Designing a minibinder against Eggerthella HypA

The binder covered a largely hydrophobic, helical surface of the hydrogenase maturation factor HypA from Eggerthella, edged by loops bearing charged side chains. All structures and outcomes here came from calculation, and none from the bench.

Target sequence: MHEMALVHNVVEAVLEHAEDIGAKEVGAVLLTIGEGRDVVESFMQGLFAFLARGTVAERAKLVIRRVPYTVRCTCCGTVFPLNVRNASTWVCPHCAAERQYRLHAGMEFTIDRIQVVGDARLEQVG

Starting binder, 65 residues: VENMSLEELLEYFKRELAGSEEGERFLELFKEIVEFLKSQGYSEEEIRKFLIEFFEKHKEEMKKQ

Backbone model:
Amino acid sequence: MHEMALVHNVVEAVLEHAEDIGAKEVGAVLLTIGEGRDVVESFMQGLFAFLARGTVAERAKLVIRRVPYTVRCTCCGTVFPLNVRNASTWVCPHCAAERQYRLHAGMEFTIDRIQVVGDARLEQVG
Amino acid sequence: VENMSLEELLEYFKRELAGSEEGERFLELFKEIVEFLKSQGYSEEEIRKFLIEFFEKHKEEMKKQ
């Protein structure tokens, strides 16, 4: 569980970007976070606001998009969802291979976009 | 509550959040918050105030889980 370190890194990146473009206030930060990341989404906003206190990003709203945890079968190539807490999902639905897969998606943590206040302009990071 | 040490505050939150999955996640986060904010030079008073406000904002959500 490393929410503080993750949020701290987000704040640093947002402030660096805001300075680069001369933004007076950040309105939103759009994040993609995979379902395989062990974070409590509702806590992220409060942590962000605290770490961004006194900055142009203090009032920014975090908008979080979640990506399903999926794997690719190494036997047939089928991409399928996997629940790590439910062993019945550890079987390829196409070829019935058991536990023969590798990560496809669901471990992302990225800043997709930073939006400034009072301006319809969209800025992309990364 | 407002004059508790960080240790007393942790024990208070443990009693308030007992049996809740999201409460257990907050208790893990509590320790991380304290360690991180101390490393950044925040005073114990500033840390306590944040933790109380954070708890109050999320307590109903955490107790229902």
């Amino acid at each position: 569980m490393h929410e503080m370190a993750l949020v701290h890194n987000v704040v640093e990146a947002v402030l660096e970007h805001a300075e680069d473009i001369g933004a007076k206030e950040v309105g939103a930060v759009l994040l993609t976070i995979g379902e395989g990341r062990d974070v409590v989404e509702s806590f992220m906003q409060g942590l962000f606001a605290f770490l961004a206190r006194g900055t142009v990003a203090e009032r920014a709203k975090l908008v979080i998009r979640r990506v399903p945890y999926t794997v690719r079968c190494t036997c047939c190539g089928t991409v399928f969802p996997l629940n790590v807490r439910n062993a019945s999902t550890w079987v390829c639905p196409h070829c019935a291979a058991e536990r023969q897969y590798r990560l496809h998606a669901g471990m992302e943590f990225t800043i997709d976009r930073i939006q400034v206040v009072g301006d319809a302009r969209l800025e992309q990071v990364g | 509550v407002e004059n508790m040490s960080l240790e007393e505050l942790l024990e208070y939150f443990k009693r308030e959040l007992a049996g809740s999955e999201e409460g257990e996640r907050f208790l893990e986060l509590f320790k991380e918050i304290v360690e991180f904010l101390k490393s950044q030079g925040y005073s114990e008073e500033e840390i306590r105030k944040f933790l109380i406000e954070f708890f109050e904002k999320h307590k109903e959500e955490m107790k229902k889980q």

The binder's second and third helices lay across target Met4, Phe43, Leu47 and Phe50. Each trial made its changes to the binder on the current lead, initially the starting design.

Trial 1 combined Glu22→Val, Glu32→Asp, Glu61→Lys and Met62→Leu. Glu22 grazed the target, Glu32 hydrogen-bonded to its backbone near its Glu3, Glu61 hydrogen-bonded to target Ser42, and Met62 touched target Phe43. With these changes, predicted affinity held steady, and the lead stood. Asp32 kept both the backbone bonds and the like-charge neighbour. Lys61 lost its hydrogen bond, suggesting that bond was dispensable.

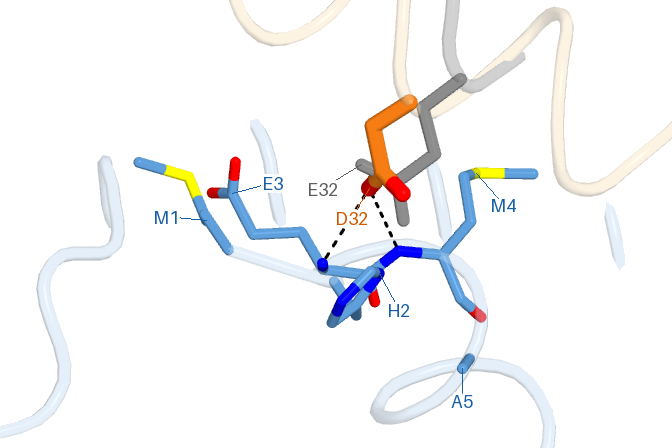
Glu32→Asp beside target His2, Glu3 and Met4, with the old side chain gray, the new one orange and target residues blue. Only one of the repeated predictions is pictured each time, with dashes for its possible hydrogen bonds; the description keeps to bonds found in a majority of the models.

Trial 2 made Phe26→Ile, Tyr42→His and Phe54→Arg. Phe26 and Phe54 had rested on target Phe43, and Tyr42 on target Phe50. Next to the current lead, the variant was predicted to bind worse and was dropped. It could not be placed reliably, though a charged arginine would plausibly suit that greasy patch poorly.

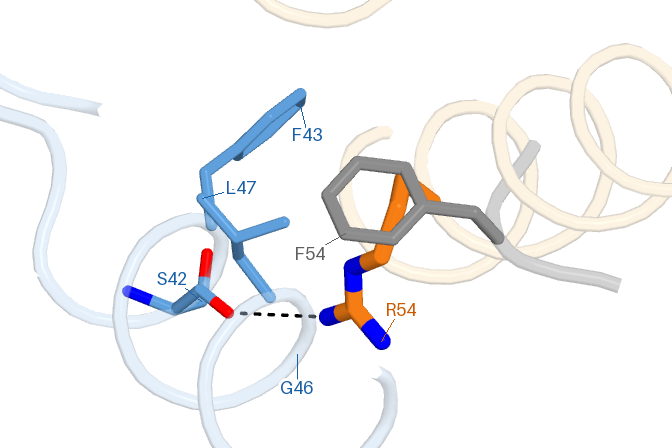
Phe54→Arg with target Ser42, Phe43, Gly46 and Leu47.

Trial 3 made Glu32→Gln, Tyr42→His and Met62→Gly, at positions touching target Met4, Phe50 and Phe43, respectively. With these in place, computed binding fell, and the lead stayed. Again there was no trustworthy pose. His42, shared with trial 2, was a suspect, but glycine could also have loosened the third helix.

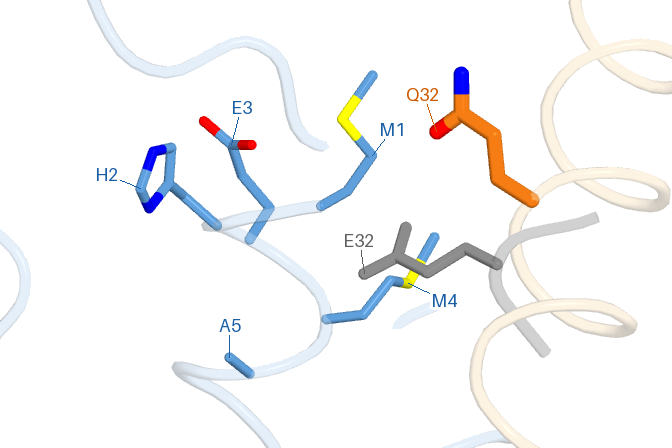
Glu32→Gln near target His2, Glu3 and Met4.

Trial 4 made Phe26→Ala, Leu29→Met and Gln40→Leu. Phe26 touched target Phe43, Leu29 touched target Phe43 and Leu47, and Gln40 only brushed target His8. Predicted affinity rose sharply, and this became the current lead. Leu40 settled against target His8, Met29 reached target Met4, Val40 and Phe43, and binder Phe30 and Ile33 joined in around that phenylalanine. The wider nonpolar contact probably outweighed a lost salt bridge from Arg25 to target Glu3, though no change was tested alone.

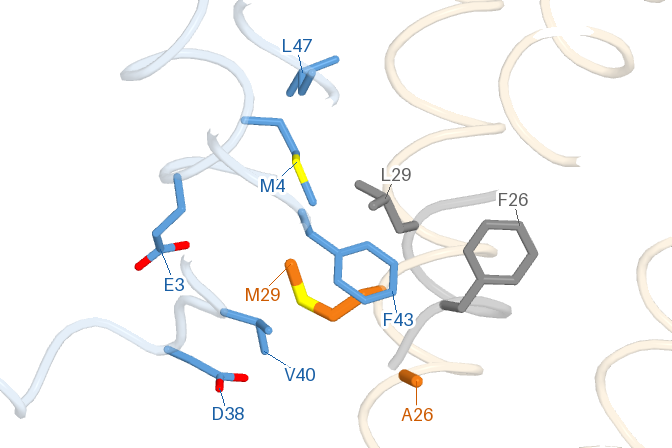
Leu29→Met and Phe26→Ala among target Met4, Val40, Phe43 and Leu47.

Trial 5 paired Met29→Leu with Glu32→Met. Met29 spanned target Met4, Val40 and Phe43, while Glu32 now merely skimmed target Met1 and Met4. The variant was expected to bind about as well as the current lead, which was kept. Leu29 gave up target Met4 and Met32 picked it up, so methionine at 29 seemed inessential.

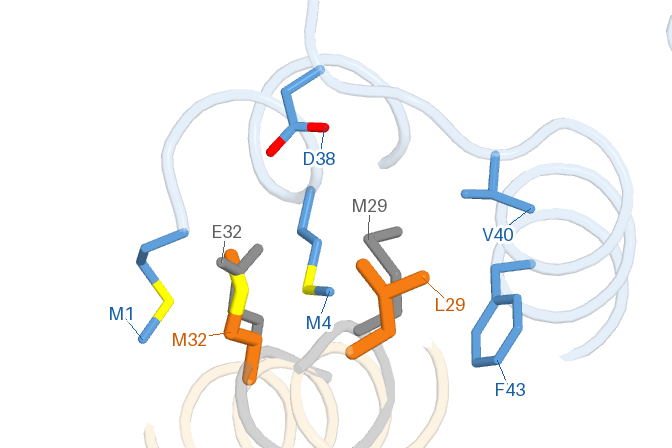
Met29→Leu and Glu32→Met with target Met4, Val40 and Phe43.

Trial 6 made Arg25→Phe, Glu35→Ile, Leu40→Val and Phe54→Tyr. Arg25 formed a salt bridge with target Asp38, Glu35 grazed target Met1, Leu40 met target His8, and Phe54 covered target Ser42, Phe43 and Gly46. Modelled binding fell steeply, and the changes were discarded. Tyr54 gained a hydrogen bond to target Ser42, but Phe25 could make neither the salt bridge nor arginine's backbone hydrogen bond. Those losses, and thinner packing along the second helix, were likely causes.

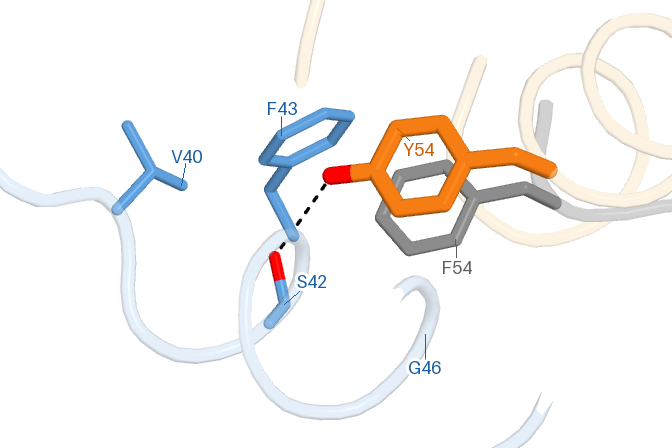
Phe54→Tyr beside target Ser42, Phe43 and Gly46.

Trial 7 made Phe36→Ile, Leu37→Tyr and Glu46→Leu. Phe36 lay against target Met4, Ala5 and His8, Leu37 against target Leu47 and Phe50, and Glu46 loosely near target Phe50 and Arg53. Predicted affinity dropped greatly, leaving the lead unchanged. Ile36 kept only target Met4, while Tyr37 reached target Met4, Phe50 and Leu51. Shrinking one side chain and enlarging its neighbour may have shifted how the helix sat.

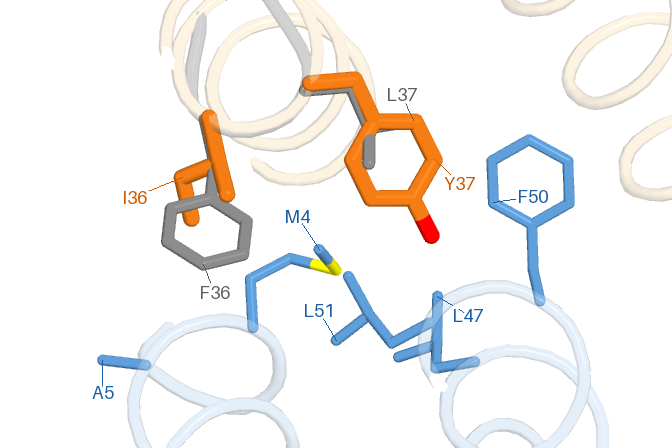
Phe36→Ile and Leu37→Tyr near target Met4, Ala5, Phe50 and Leu51, with the old binder laid onto the new pose.

Trial 8 paired Leu40→Thr with Phe50→Pro. Leu40 touched target His8, and binder Phe50 touched target Gly46, Leu47 and Phe50. Against the current lead, the variant was computed to bind far worse and was set aside. No dependable pose emerged. Proline probably disrupted the third helix besides removing a central ring.

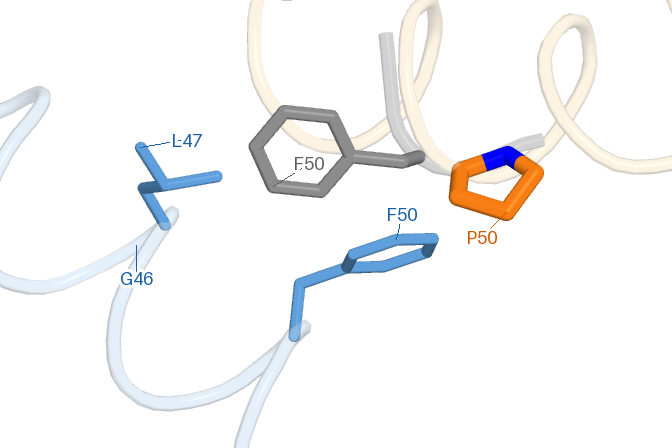
Binder Phe50→Pro opposite target Gly46, Leu47 and Phe50.

Trial 9 paired Met29→Leu with Ile33→Ala. Both old residues contacted target Met4 and Phe43, and Met29 also reached target Val40. With the pair in place, predicted binding rose, giving a new lead. Leu29 and Ala33 kept those partners, and binder Phe50 now reached target Phe43. Since Leu29 had brought no gain in trial 5, the smaller alanine plausibly let the surfaces nest better, though it was never isolated.

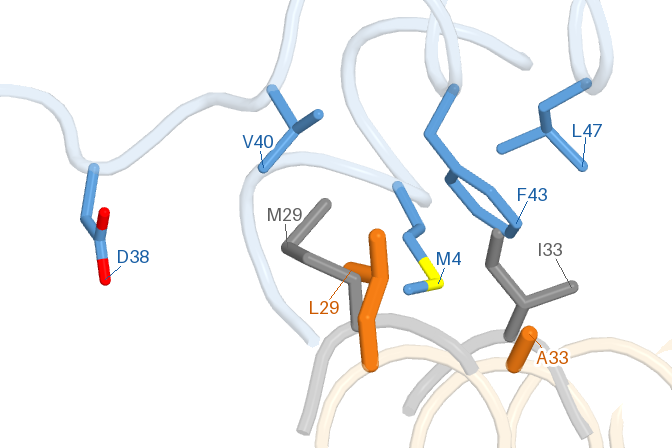
Met29→Leu and Ile33→Ala with target Met4, Val40 and Phe43.

Trial 10 made Phe30→Tyr, Glu32→Thr, Ala33→Gly and Glu46→Asp. Phe30 and Ala33 touched target Phe43, Ala33 also met target Met4, and the glutamates made only glancing contacts. Expected affinity fell a long way, and the lead was retained. Asp46 gained a salt bridge to target Arg53, but Gly33 scarcely reached its partners. Losing the methyl group may have cost both packing and helix stability, and Tyr30's hydroxyl may have added to the damage.

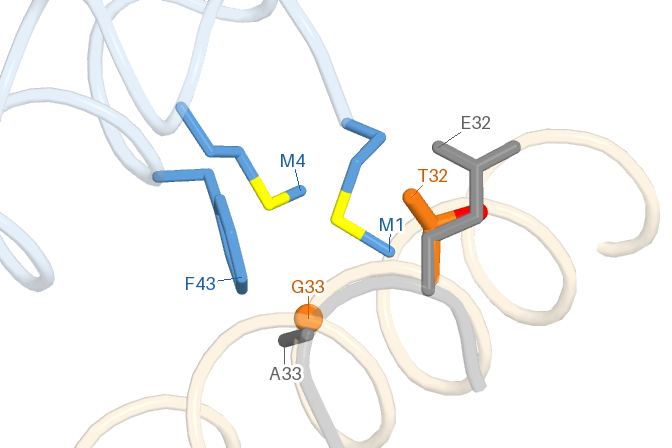
Glu32→Thr and Ala33→Gly near target Met1, Met4 and Phe43.

Trial 11 paired Glu32→Met with Phe55→Tyr. Glu32 brushed target Met1 and Met4, and Phe55 had no lasting contact. The variant was predicted to match the current lead and was not adopted. Neither new residue engaged the target further, which probably explained the tie.

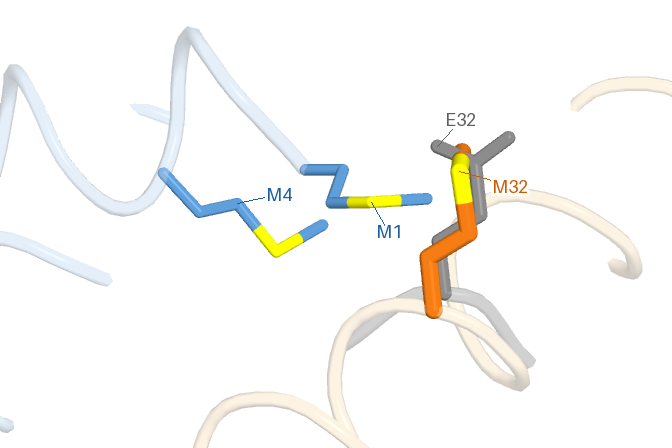
Glu32→Met beside target Met1 and Met4.

Trial 12 tried Val1→Ile, away from the interface, with Glu32→Met at its edge. Computed binding stayed level, and the lead remained. Ile1 made no steady contact, and Met32 again only skimmed the target's methionines.

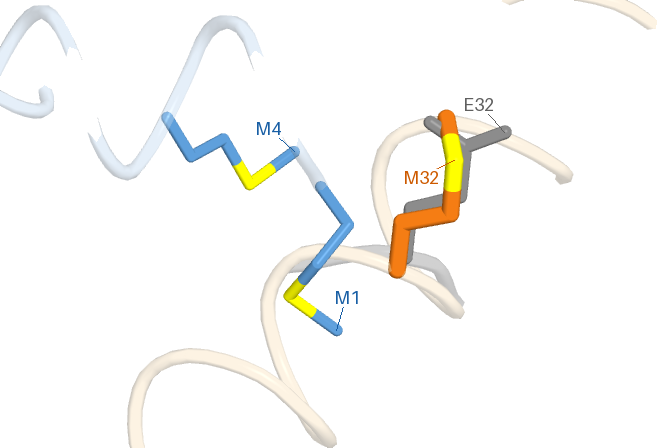
Glu32→Met with target Met1 and Met4.

Trial 13 paired Phe36→Ile with Leu37→Phe. Phe36 covered target Met4, Ala5 and His8, and Leu37 touched target Phe50. Predicted affinity fell heavily, so neither was kept. Phe37 spread onto target Met4 and Leu51, but Ile36 lost target Ala5 and His8, and binder Phe30 and Ala33 left target Phe43. The echo of trial 7 suggested a poorly fitting arrangement, without showing which position was responsible.

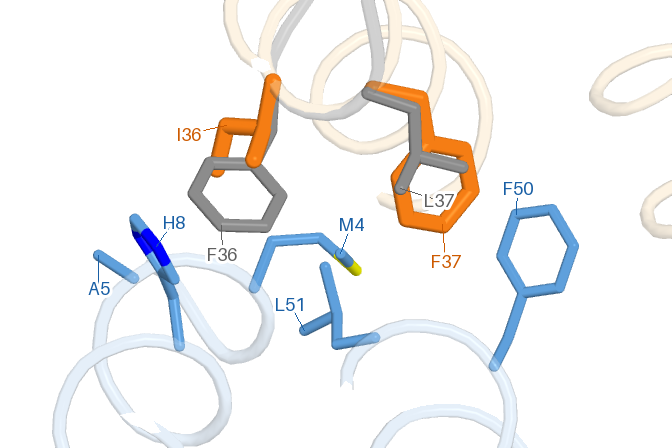
Phe36→Ile and Leu37→Phe among target Met4, Ala5, His8, Phe50 and Leu51, with the old binder superposed on the new pose.

Trial 14 combined Asn3→Gly, in a loop clear of the target, with Glu32→Met, beside target Met1 and Met4. The variant was modelled to bind about equally well, and the current lead continued. Contacts were unchanged, consistent with a tolerant position 32.

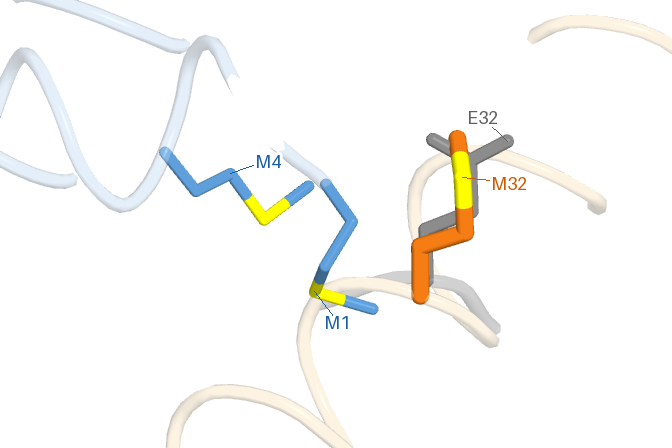
Glu32→Met near target Met1 and Met4.

Trial 15 made Arg25→Pro, Leu29→Met, Tyr42→Ile and Phe54→Val. Arg25 paired with target Asp38, Leu29 touched target Met4, Val40 and Phe43, Tyr42 touched target Phe50 and Leu51, and Phe54 touched target Ser42 and Phe43. Predicted binding fell markedly, and the variant was rejected. Met29 added target Val39, but Pro25 lost contact altogether, and Ile42 and Val54 each covered less. The missing salt bridge and rings probably contributed together.

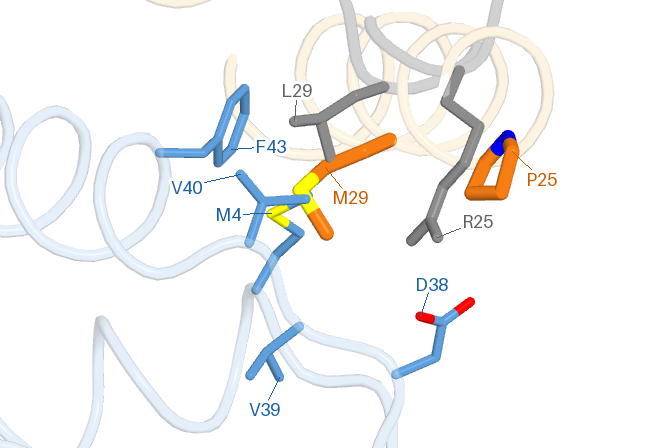
Leu29→Met and Arg25→Pro with target Met4, Asp38, Val39, Val40 and Phe43.

Trial 16 made Glu2→His, Ser20→Thr, Ala26→Phe and Glu32→Met. Of the old residues, only Glu32 touched the target, and lightly. Predicted affinity rose, and the variant took the lead. Phe26 rested on target Val40, while hydrogen bonds returned from Arg25 to the backbone of target Val39 and from Glu61 to target Ser42. Met32 had repeatedly appeared neutral and the loop changes made no steady contact, so Phe26 was the likeliest contributor. Its earlier removal had accompanied a gain, so its value may depend on its neighbours.

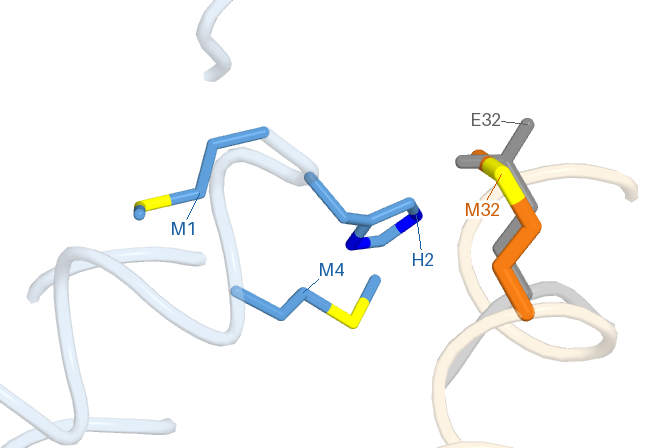
Glu32→Met beside target Met1, His2 and Met4.

That design was the best overall, predicted to bind far better than the start, with a confidently modelled interface. It carried Glu2→His, Ser20→Thr, Glu32→Met, Ile33→Ala and Gln40→Leu, while positions 26 and 29 had returned to their original residues.

Final binder: VHNMSLEELLEYFKRELAGTEEGERFLELFKMAVEFLKSLGYSEEEIRKFLIEFFEKHKEEMKKQ

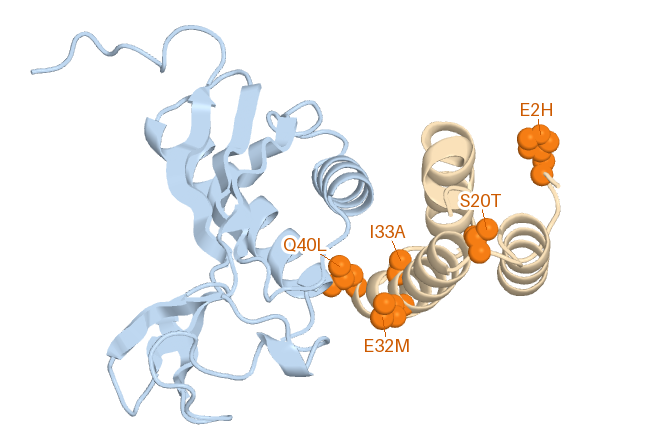
The whole final complex, with the target pale blue, the binder pale orange and side chains that differ from the start as orange spheres.

The predictions favored a continuous nonpolar face on this target. Around target Met4, Val40 and Phe43, that meant leucine or methionine at binder position 29, a small alanine at 33, and phenylalanines at 30, 54 and, in the final setting, 26. Binder Phe36 and Leu40 covered the target's first helix, while Leu37, Tyr42 and Phe50 gathered around the target's own Phe50. At the rim, the models favored keeping Arg25 opposite target Asp38, and the final design also paired Glu46 with target Arg53. Position 32 and the binder's N-terminus appeared forgiving. The predictions argued against proline or glycine in the contacting helices, replacing the rings at 42, 50 or 54, and combining a smaller residue at 36 with an aromatic one at 37, although each of these warnings came from changes made in groups.